# Mutations in a minibinder against a LeuA allosteric domain protein

The target was the 2-isopropylmalate synthase LeuA allosteric (dimerisation) domain-containing protein from Alphaproteobacteria.

Target sequence: MEEILKQIKLKEDKGFSFDLAQASFELLAHKILGSLPCYFEVKRYRVSVERRKNKYNEMVSMSEAVVVVKVDGEKKLSVSESLDESGSDRGPVNALSKALSKDLGPYQSIIADLRLVDFKVRITQGGTEAVTRVIIDCEDSQGHRWSTVGVSANIVDASFEALLDAINWKLIRDYNVEGPLR

Starting minibinder: SEEEERIYRELRPLFKEVFRYMYEGNLEKAIEVLIEILEIAEKNPAMFRIPISGEVYEGAEALLKVMEDLFQ

All structures and binding outcomes described here were predicted by computation rather than measured.

## Step 1: L70Y

L70Y ranked higher than the starting design and became the parent, the design on which further mutations were made. In the binder's third helix, Leu70 had rested against target Ser24, Phe25 and Val149. Tyrosine kept these partners and also reached Ala21, while binder Leu63 gained contact with target Phe25. The larger ring probably filled this mostly nonpolar site more completely.

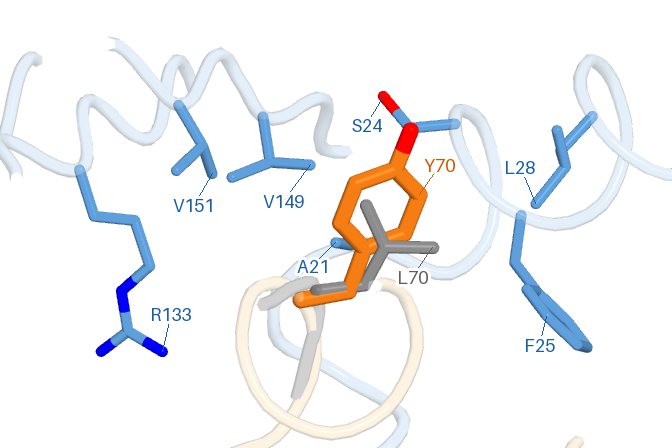
L70Y, with the old side chain in gray, the new one in orange, and target residues including Ala21, Ser24, Phe25 and Val149 in blue. Throughout, dashed lines are the polar contacts of just the one model drawn; the text goes by what most predictions agree on, which may be fewer bonds.

## Step 2: S53A

S53A was predicted to be strongly deleterious and was dropped. Ser53, in a binder loop, had only grazed target Val151 and Ser152, yet the alanine variant could not be placed reliably on the target. The hydroxyl may have supported the loop's shape or a polar interaction, though the parent's faint contacts did not explain so large a loss.

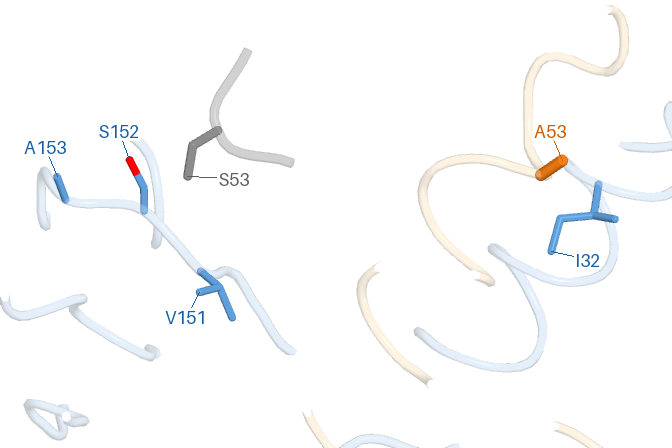
S53A superimposed on the parent's pose, near target Val151, Ser152 and Ala153.

## Step 3: E28R

With E28R, the design ranked below the parent, which was retained. Glu28, in the binder's second helix, had no stable partner on the target. Arginine brushed target Glu12 without forming a salt bridge, and binder Met67 lost contact with target Phe25. Bringing opposite charges near each other was apparently not enough.

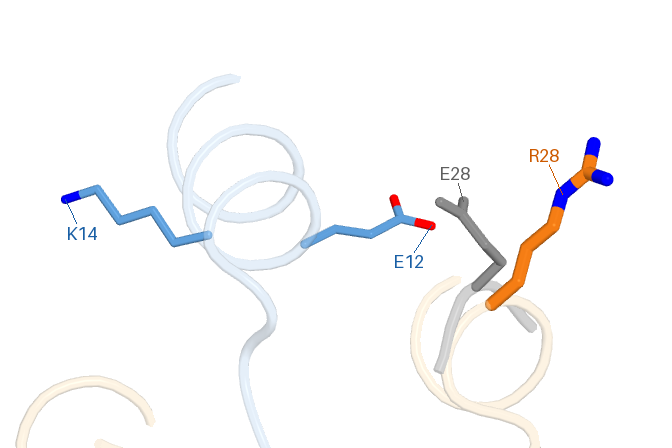
E28R beside target Glu12 and Lys14.

## Step 4: R12Y

R12Y, in the binder's first helix, ranked far worse and was discarded. Both side chains lay against target Leu33 and Leu181, but binder Asp69 lost its contact with target Val151. A rigid ring may have disturbed how the binder sat, although the local contacts gave little reason for the size of the decline.

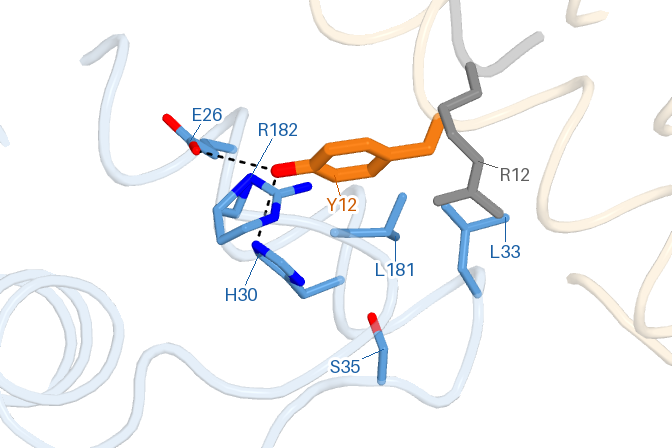
R12Y among target residues including His30, Leu33 and Leu181.

## Step 5: A60F

A60F was expected to reduce affinity sharply, so alanine stayed. Ala60, in the binder's third helix, made no persistent target contact in this parent, though it had touched target Ile4 in the starting design. Phenylalanine left the binding mode uncertain, suggesting too little room for a large side chain.

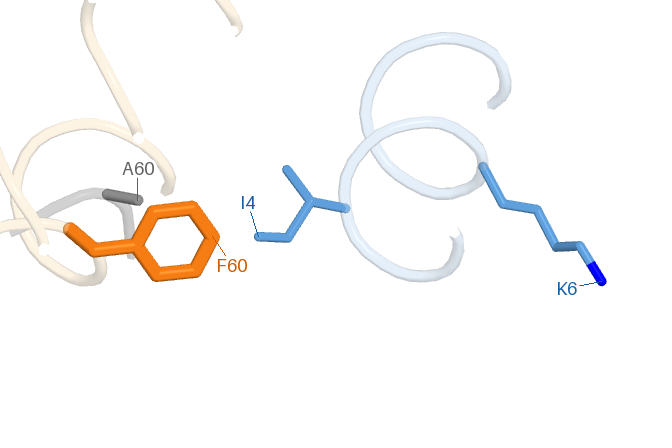
A60F near target Ile4 and Lys6.

## Step 6: F15R

The first-helix mutation F15R ranked lower and was not kept. Binder Phe15 had covered target Ala29, Ile32 and Leu33, whereas arginine reached only Leu33. The binder shifted: its Tyr8, Arg12 and Lys16 lost contacts, while its Phe19 and Met22 made new ones. A charged group was probably a poor substitute for a ring on this hydrophobic face of the target helix.

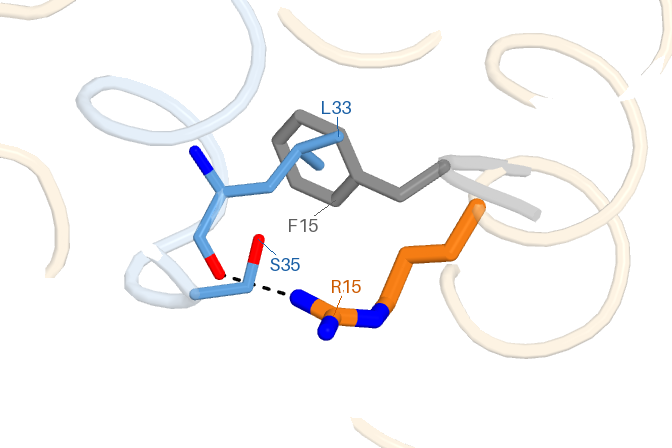
F15R near target Leu33 and Ser35, with the parent binder superimposed on the new pose.

## Step 7: A60E

A60E ranked far below the parent and was rejected. Where binder Ala60 had lacked a lasting contact, glutamate gave no dependable model of the complex. Since an acidic and an aromatic replacement fared alike, added size was the simplest shared explanation.

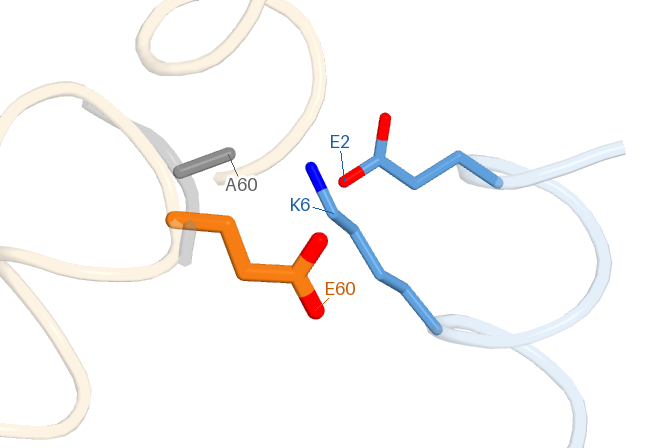
A60E overlaid on the parent's pose, with target Glu2 and Lys6.

## Step 8: E61R

E61R was predicted to diminish binding greatly, and the parent stood. Glu61, in the binder's third helix, had no consistent target contact, yet arginine left the binder without a well-defined placement. Charge reversal near target Lys6 might have been unfavorable, but no direct contact accounted for the result.

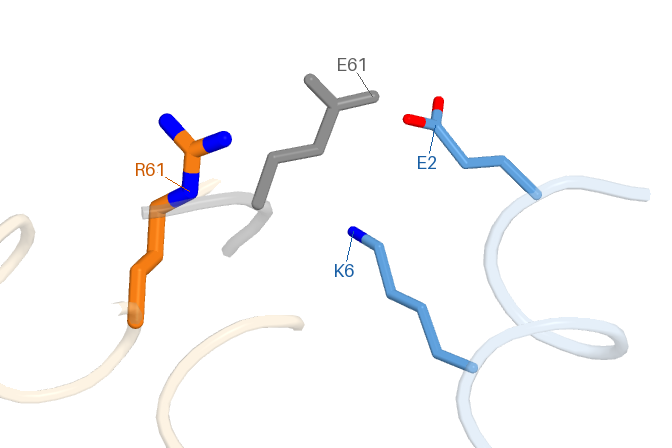
E61R overlaid on the parent's pose, with target Glu2 and Lys6.

## Step 9: Y8K

Y8K was predicted to be beneficial and joined L70Y in the parent. In the binder's first helix, lysine lay against target Leu33 as tyrosine had, presumably using the hydrocarbon part of its side chain. Elsewhere, binder Met67 lost contact with target Phe25, and binder Phe71 with target Phe16. The ring appeared dispensable, but the contacts did not explain the gain.

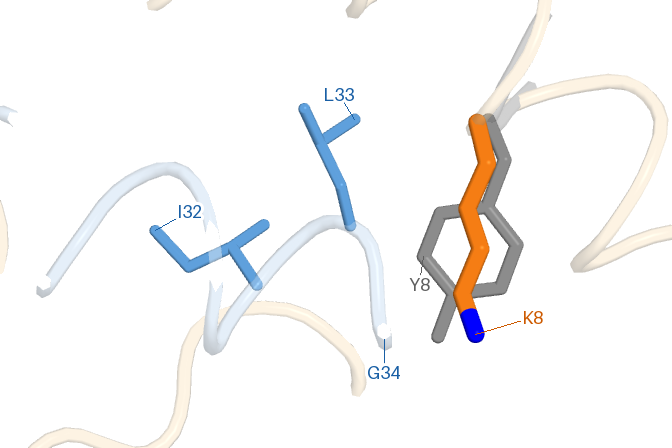
Y8K beside target Ile32, Leu33 and Gly34.

## Step 10: L11K

L11K ranked much lower than the new parent and was set aside. Leu11, in the binder's first helix, had only skimmed target Ile32 and Leu33, but with lysine no reliable complex emerged. Leucine may have supported the binder's own hydrophobic packing beside the interface, where a charge would be costly.

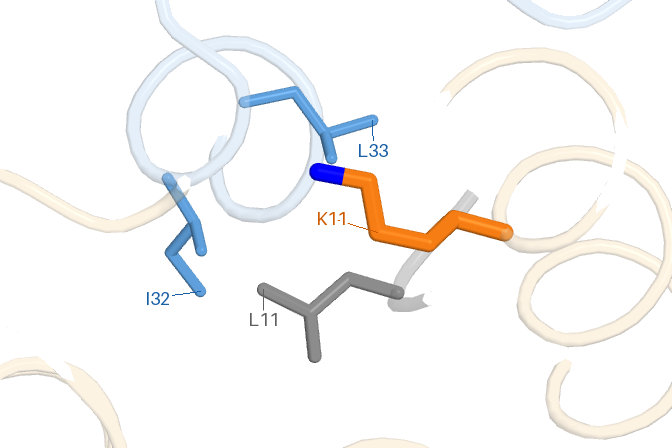
L11K near target Ile32 and Leu33.

## Step 11: Q72N

Q72N, at the binder's C-terminus, was predicted to be neutral, and glutamine remained. Gln72 had contacted target Lys11 and Phe16 and hydrogen-bonded to the Lys11 backbone. The shorter asparagine gave up these interactions but kept the hydrogen bonds from its own backbone to target Arg122 and Arg133. Packing rearranged elsewhere, and renewed contact between binder Phe71 and target Phe16 may have helped offset the loss.

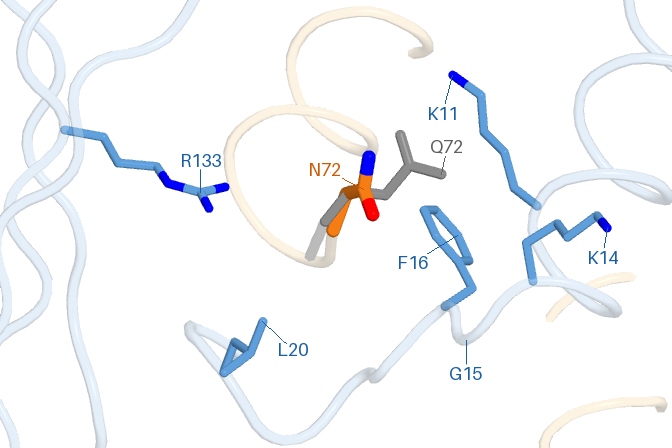
Q72N with target residues including Lys11, Phe16 and Arg133.

## Step 12: K65R

K65R left the ranking essentially unchanged and was not adopted. Lys65, in the binder's third helix, had no regular target partner, and arginine made only glancing contact with target Gly127. The result was consistent with a charge-preserving exchange at the edge of the interface.

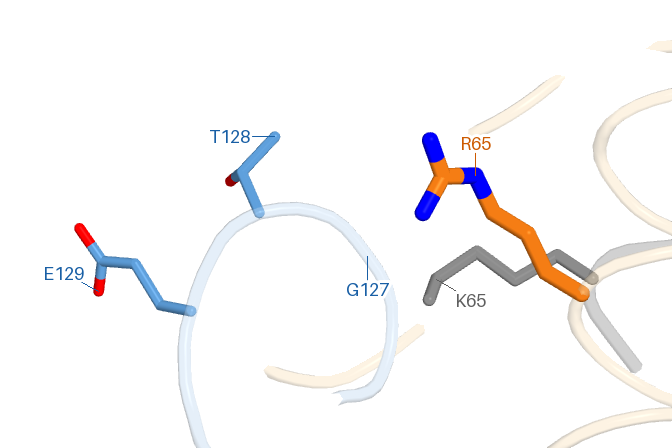
K65R near target Gly127, Thr128 and Glu129.

## Step 13: R12K

R12K ranked about level with the parent and did not replace it. Lysine preserved the contact of binder Arg12 with target Leu33, while binder Phe71 traded target Ala21 for Leu20. Either long, flexible cation seemed adequate here.

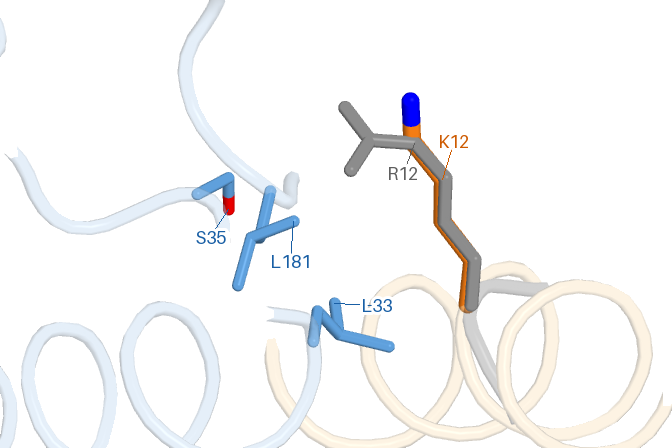
R12K beside target Leu33, Ser35 and Leu181.

## Step 14: R12E

The charge reversal R12E was predicted to be neutral, so the binder kept Arg12. Glutamate, like arginine, leaned against target Leu33. Together with the lysine variant and the tyrosine variant of an earlier parent, this suggested that flexibility mattered more here than the sign of the charge.

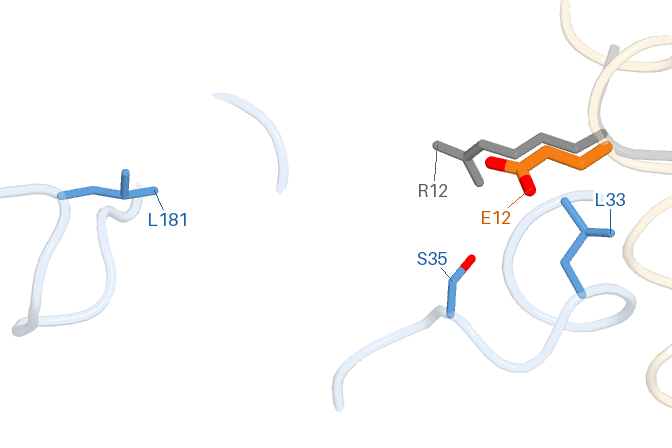
R12E beside target Leu33, Ser35 and Leu181.

## Step 15: L27K

L27K was expected to enhance affinity and was carried forward. In the binder's second helix, lysine retained leucine's contact with target Phe18 and added a hydrogen bond to the backbone of target Phe16. A nonpolar stem with a polar tip plausibly suited this loop, which offered both a ring and an accessible backbone.

Elsewhere, binder Phe15 reached target Phe25, and binder Ser53 settled against target Val151. Binder Gln72 gained a hydrogen bond to the backbone of target Gly15 while losing one to Arg133.

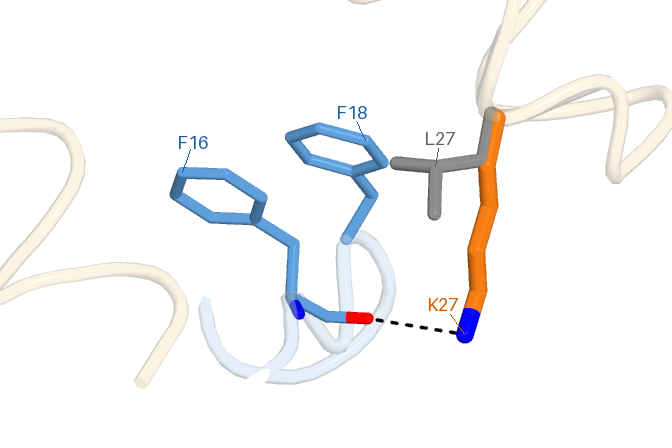
L27K with target Phe16 and Phe18.

## Step 16: I31K

I31K ranked worse, leaving the parent in place. Ile31, in the binder's second helix, had contacted target Glu12, Phe16 and Phe18. Lysine formed a salt bridge with Glu12 and touched target Ile8, but left both rings. Binder Lys27 also lost its hydrogen bond, and binder Phe15 and Ser53 their newly gained contacts. The ion pair apparently could not repay the lost packing and hydrogen bonding.

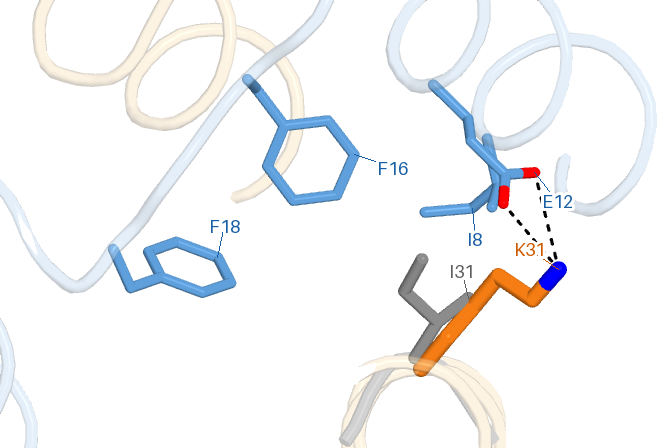
I31K among target Ile8, Glu12, Phe16 and Phe18.

## The design with Y8K, L27K and L70Y

The best design overall combined Y8K, L27K and L70Y. It ranked far higher than the start, and its interface was predicted with confidence.

Final sequence: SEEEERIKRELRPLFKEVFRYMYEGNKEKAIEVLIEILEIAEKNPAMFRIPISGEVYEGAEALLKVMEDYFQ

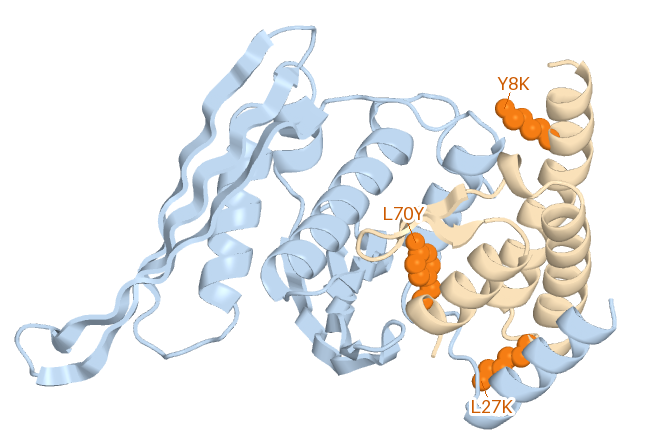
The whole final complex, with the target in pale blue, the binder in pale orange, and the side chains changed by Y8K, L27K and L70Y as orange spheres.

## What the predictions favored

The predictions favored a broad hydrophobic surface around target Phe18 and Phe25, supplied by binder Phe15, Phe19, Met22, Ile31, Leu34, Leu63, Val66, Tyr70 and Phe71. Of those varied, position 70 preferred tyrosine to leucine, while positions 15 and 31 preferred their nonpolar side chains to the cations tried. Binder Ile35, Leu38 and Leu64 extended this surface onto the target's N-terminal helix, though they were not tested.

Polar contacts bordered this surface, including a salt bridge from binder Glu68 to target Lys11 and a backbone hydrogen bond between binder Phe71 and target Ser17. Lysine was favored at binder positions 8 and 27, where it preserved the local packing, and position 12 accepted flexible side chains of either charge. Position 53 favored serine, which in the final model hydrogen-bonded to the backbone of target Ala153.

The binder changes to avoid, by these predictions, were enlarging Ala60, placing tyrosine at 12, introducing positive charge at 11, 28 or 61, and trading contact with the target's aromatic rings for a salt bridge at 31. Several of these sensitive positions had little direct contact with the target, so sparse contact alone did not make a residue safe to change.